User: The target is the PX domain of human sorting nexin-8.

Target sequence: ARDTVQVELIPEKKGLFLKHVEYEVSSQRFKSSVYRRYNDFVVFQEMLLHKFPYRMVPALPPKRMLGADREFIEARRRALKRFVNLVARHPLFSEDVVLKLFLSFSGSD

Starting minibinder: NEDDDDVGNDTLEGQIQSLKRHIRHAKAFLRILKRRLRETKARGGSPADRKLARDLRQAIRNAKDLIRQKKARLREVKAEYAASQ

In silico complex, binder last:
């Protein structure tokens, strides 16, 4: 099944720029919107790599180094959007329970 | 900084903090998986629910393996850091 996943930066809070970056991740297929941080994408990718060690899991953009700026953050947003759409449209990964939860479950505790 | 989610750092101390953050996020995901398993089991066991529960149990095992691997790596980096002091 085809999905379209949007990844948008959550508007910055004054004084917190680049310290707690969150993304709104919205799935058309699951009719959902969840908040995710970069490290949530890392855990998700690692779960896929663990389960599918012989498949080509899409790469994530790199961690931020010194001097992160607006252009870096936008490039990362685009790369995260590309990553999740590649996963969501893949014949094996798209049916995995971990993807469904990543796109649809908001377990804020 | 513990709140600094995505900053890369090549120092041993930076690696320790990064691993701690990754473990925290992996544990949060494990809690989600466990909650979903409980909810699925409460629904009475249709064929679809039984399949979902099996998939969730496997995902839970995988998440626990990931956490163990990261904790082992954290111990290694901490030992290296202590030796460098």

Expert: All structures and binding effects here come from computation, not measurement.

User: The first round swaps binder Leu56, which rests against target Val97 from helix 2. How does L56V compare with the start?

Expert: It probably matches it, so the start remains the working design. The shorter valine only grazes Val97, suggesting that close packing there is not essential.

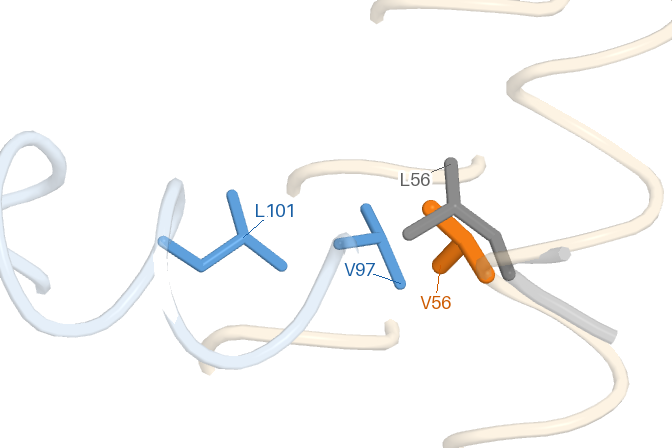
L56V beside target Val97 and Leu101, with the old side chain gray, the new one orange and target residues blue. The close-ups each come from a single predicted structure, whose polar contacts are dashed; only those that persist from model to model count as bonds in the text.

User: Binder Arg21, in helix 1, sits near target Lys63. Any binding benefit from R21N?

Expert: Yes, a predicted benefit, and R21N enters the working design. Asparagine hardly reaches target Asn39, so the gain likely comes from removing a positive charge that repels Lys63.

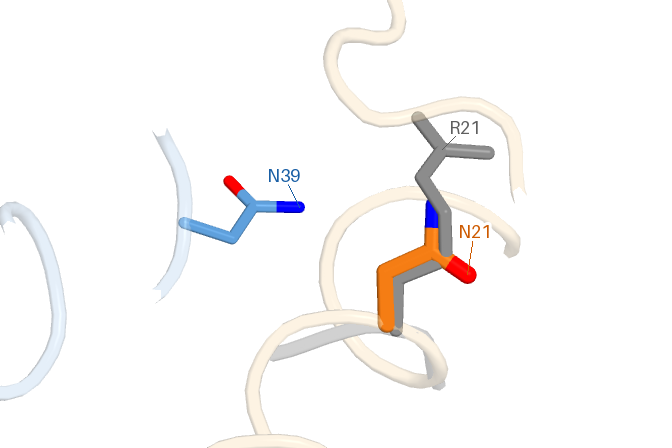
R21N beside target Asn39.

User: Binder Ser18, in helix 1, brushes target Lys63. Characterise the outcome of S18I.

Expert: Predicted binding is unchanged, and serine stays. Isoleucine lies more fully against Lys63, but nonpolar contact with a flexible, charged side chain may be worth little.

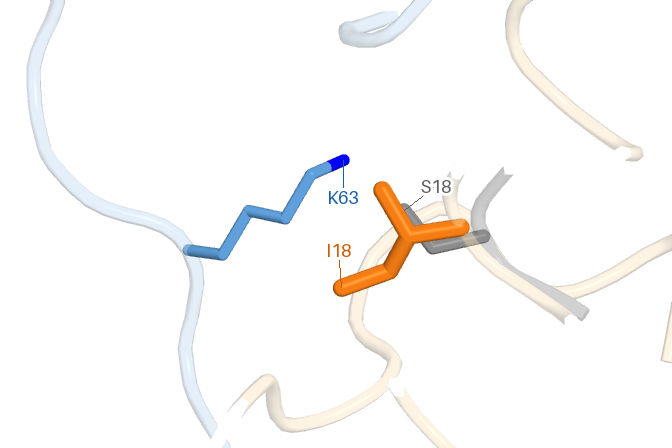
S18I beside target Lys63.

User: Asp6, in the binder's N-terminal loop, forms a salt bridge with target Arg76 and hydrogen-bonds to the backbone of target Arg64. How does D6W compare?

Expert: It probably ties with the working design and is not kept. Tryptophan spreads across target Lys19, Val21, Ala68, Phe72 and Arg76. That packing may merely offset the lost salt bridge.

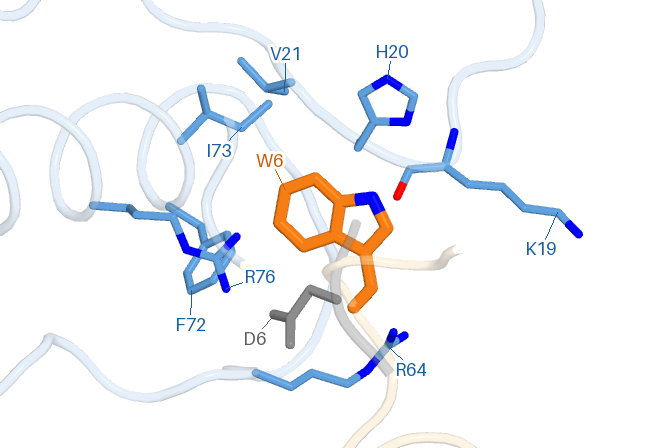
D6W among target Lys19, Val21, Arg64, Phe72 and Arg76.

User: Binder Asn9, in the loop, grazes target Lys63, while binder Ala53, in helix 2, has no lasting target contact. Any benefit from N9G with A53I?

Expert: None. The pair is a predicted liability and is dropped. Glycine skims target Arg64 and Met65, and isoleucine finds no steady partner. Binder His22 loses its hydrogen bond to target Lys63, and binder Phe29 leaves target Met47. Glycine might loosen the loop, but neither swap can be blamed individually.

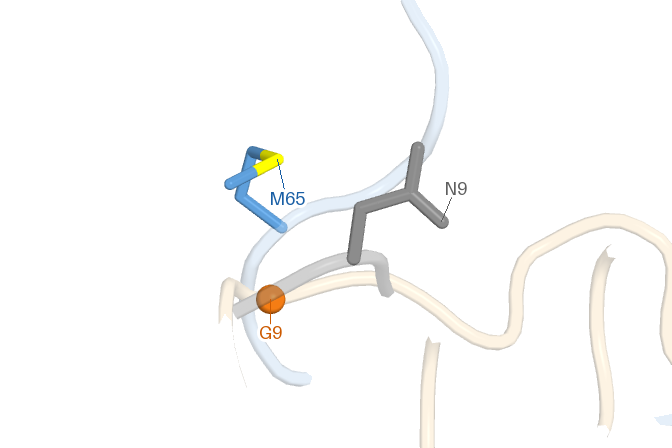
N9G near target Met65, with the old binder laid onto the new pose.

User: Binder Ala26, in helix 1, sits against target Val43. What is the outcome of A26L?

Expert: Modelled binding is unchanged, so alanine stays. Leucine meets the same valine, suggesting room for extra bulk but little reward for it.

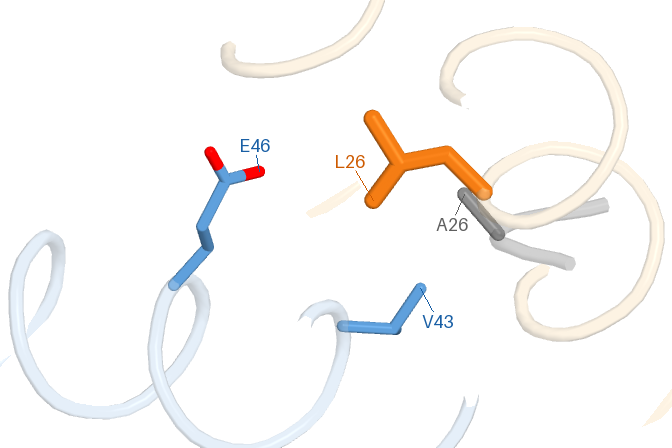
A26L beside target Val43 and Glu46.

User: Back to binder Ser18 and its light contact with target Lys63. Evaluate S18E against the working design.

Expert: It probably performs about equally and is set aside. Glutamate forms salt bridges with target Lys63 and Arg64, while binder Asp5 loses one with target Arg37. The changes may cancel.

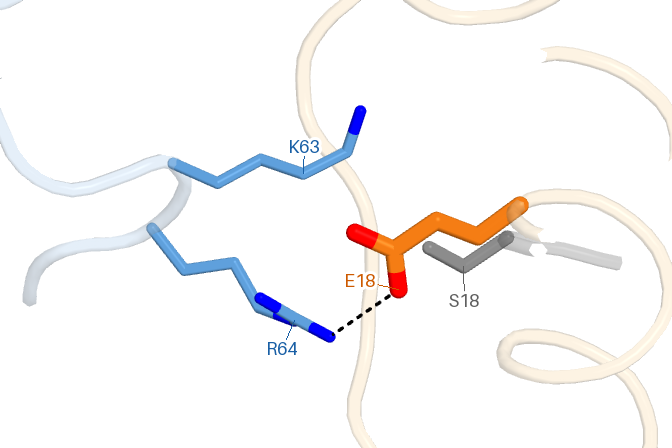
S18E beside target Lys63 and Arg64.

User: Binder Asn21 only just reaches target Asn39. Does N21F bring any benefit?

Expert: No, it is predicted to hurt, so asparagine stays. Phenylalanine makes similarly faint contact, while binder Asp5 and His22 lose hydrogen bonds to target Asn39 and Lys63, respectively. Lacking a positive charge is apparently not enough here: a large nonpolar ring may suit these polar surroundings poorly.

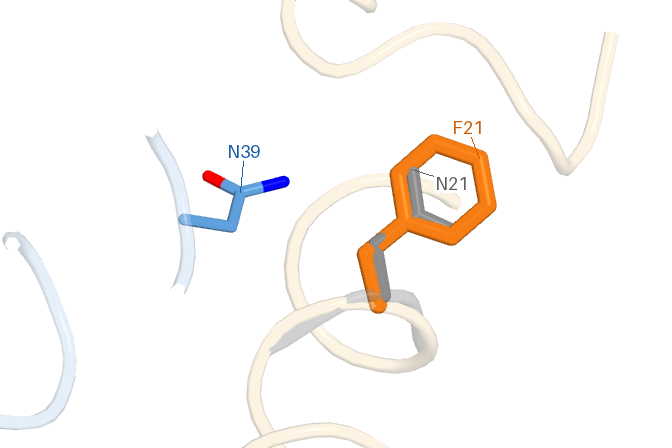
N21F beside target Asn39.

User: Binder Leu66, in helix 2, leans on target Glu46. Characterise L66I.

Expert: Predicted binding improves slightly, and the swap joins the working design. Isoleucine keeps Glu46 and adds target Met47 and His50, although binder His22 loses its bond to target Lys63. Branching nearer the backbone probably fits this helical surface better.

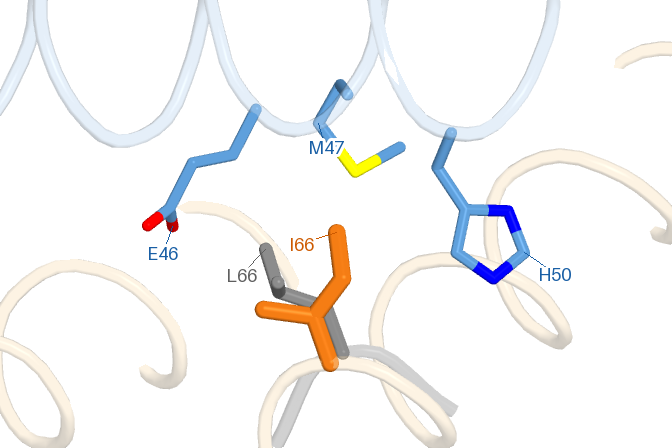
L66I beside target Glu46, Met47 and His50.

User: In helix 2, binder Asn62 meets target His50, and binder Ile66 covers target Glu46, Met47 and His50. How does N62Q with I66N compare?

Expert: It probably falls far below the working design and is discarded. Glutamine reaches target His50 and Lys51, but the new asparagine merely brushes Glu46, and binder Phe29 loses target Val43. Lost nonpolar packing is a plausible cause, though this round cannot separate the swaps.

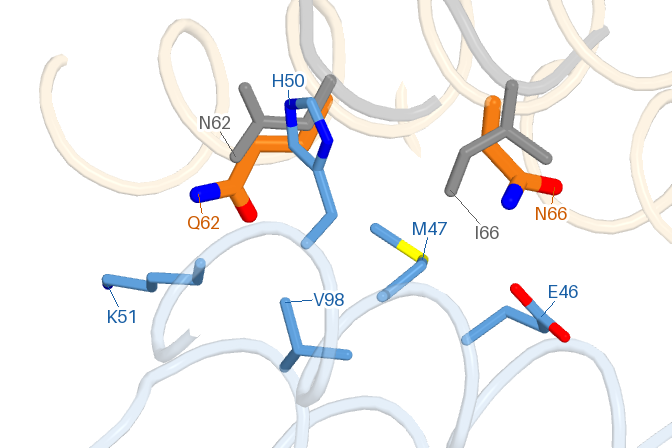
N62Q and I66N near target Glu46, Met47, His50 and Lys51.

User: In helix 1, binder Asn21 grazes target Asn39, and binder Arg35 lies against target Phe105. Any benefit from N21T with R35N?

Expert: No predicted benefit and no harm, and neither is kept. Threonine retains the faint contact, while the new asparagine gives up Phe105 and skims target Asp109. Both positions seem tolerant, unless opposing effects cancel.

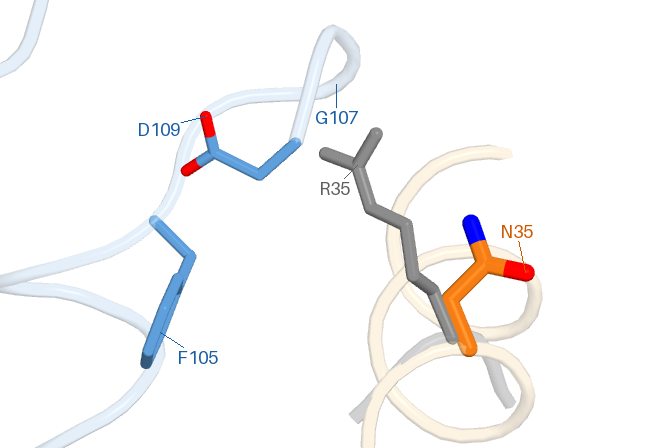
R35N near target Phe105, Gly107 and Asp109.

User: Binder Ser18 now hydrogen-bonds to target Lys63. What does S18E do in this background?

Expert: Computed binding is again unchanged, and serine stays. Glutamate rests against Lys63 without a salt bridge this time, perhaps trading one modest contact for another.

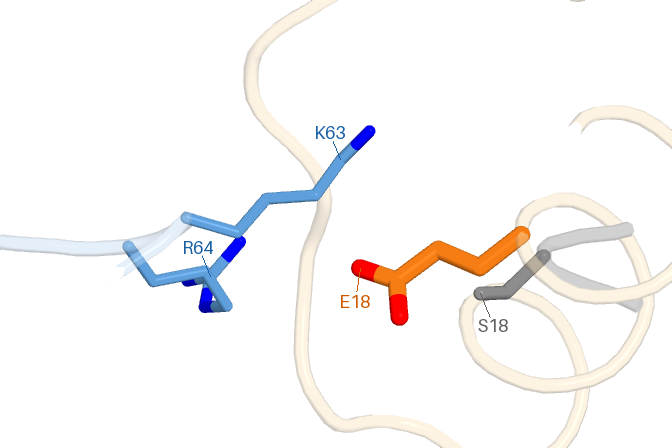
S18E near target Lys63 and Arg64.

User: Binder Asp5, in the loop, forms a salt bridge with target Arg37 and hydrogen-bonds to target Asn39 and the Tyr38 backbone. Evaluate D5E.

Expert: It probably matches the working design, which keeps aspartate. Glutamate retains only a glancing contact with Asn39, but binder Asn1 picks up target His20 and Arg37. The loop may compensate by rearranging.

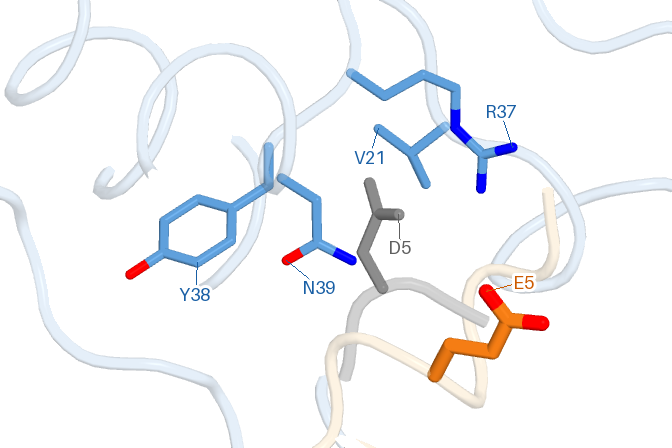
D5E near target Val21, Arg37, Tyr38 and Asn39.

User: With binder Asp5 on target Arg37, Tyr38 and Asn39, and binder Asn62 on target His50, is there any benefit from D5E plus N62L?

Expert: None. The pair is a large predicted liability and is dropped. Glutamate keeps aspartate's partners, and leucine touches target Met47, His50 and Lys51. However, the binder shifts, and its Phe29 loses target Val43 and Val98. Since D5E alone is neutral, suspicion falls on N62L, which may pull the helices out of position.

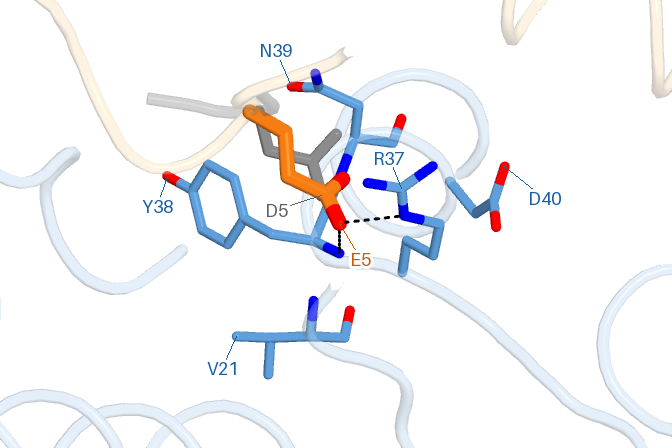
D5E near target Arg37, Tyr38, Asn39 and Asp40.

User: In helix 1, binder His25 touches target Arg37 and Asn39 and hydrogen-bonds to target Asp40. Binder Arg36 meets target Leu101, close to target Lys100. Characterise H25A with R36A.

Expert: Predicted binding improves, and both enter the working design. Binder Ala25 keeps Asn39, binder Ala36 nestles against target Leu101 and Phe105, and binder Phe29 gains target Phe102. Less repulsion from Lys100 and a closer fit could both contribute, but neither swap is tested alone.

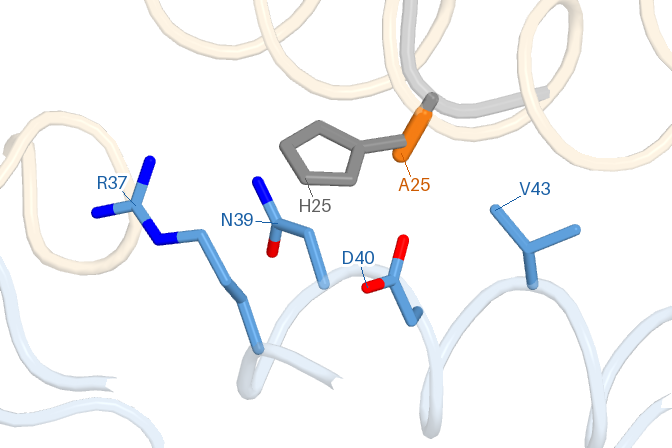
H25A near target Arg37, Asn39, Asp40 and Val43.

User: Binder Asp5 still makes polar contacts with target Arg37, Tyr38 and Asn39. How does D5V compare?

Expert: It probably equals the working design and is not adopted. Valine moves to target Ala68, Phe72 and Ile73, while binder Glu2 takes over the salt bridge to Arg37. Neighbouring acidic residues seem able to stand in for one another.

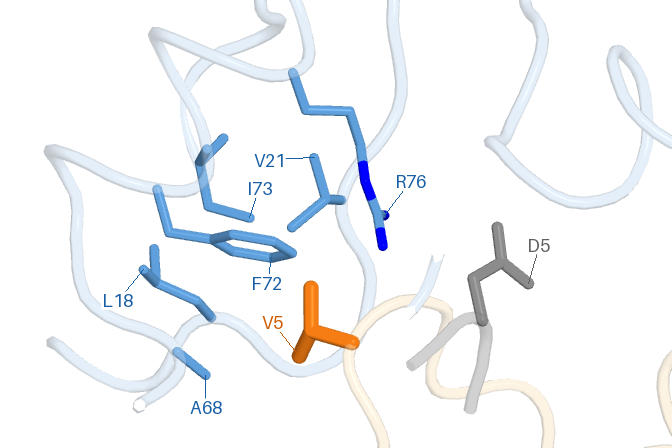
D5V near target Ala68, Phe72 and Ile73, with the old binder laid onto the new pose.

User: Which design ranks best overall?

Expert: The one carrying R21N, H25A, R36A and L66I. It has a confidently modelled interface and is predicted to bind far better than the start.

Final sequence: NEDDDDVGNDTLEGQIQSLKNHIRAAKAFLRILKRALRETKARGGSPADRKLARDLRQAIRNAKDIIRQKKARLREVKAEYAASQ

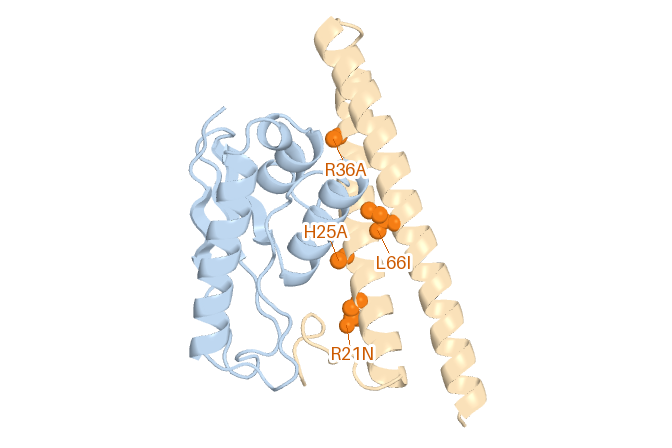
The final complex, with the target pale blue, the binder pale orange and side chains that differ from the start as orange spheres.

User: What does this target want from a binder?

Expert: The predictions favor a nonpolar face against the target's helices. Binder Phe29 sits among target Val43, Met47, Val98 and Phe102. It is never swapped, but it loses contacts in both of the largest setbacks. Binder Ile32 and Ala36 cover target Leu101 and Phe105. On helix 2, isoleucine slightly outdoes leucine at 66, while binder Asn62 meets target His50 and binder Lys70 pairs with target Glu46.

They also favor a small, neutral, polar residue at binder position 21 and alanines together at 25 and 36. The binder's acidic loop reaches target Arg37 and Arg76, but single swaps at its positions 5 and 6 change little, as do those at binder positions 18, 26 and 56.

The predictions argue against positive charges near target Lys63 and possibly Lys100, an aromatic ring at binder position 21, and N9G with A53I. Replacing binder Asn62 or making Ile66 polar also looks risky, though that evidence comes from paired swaps.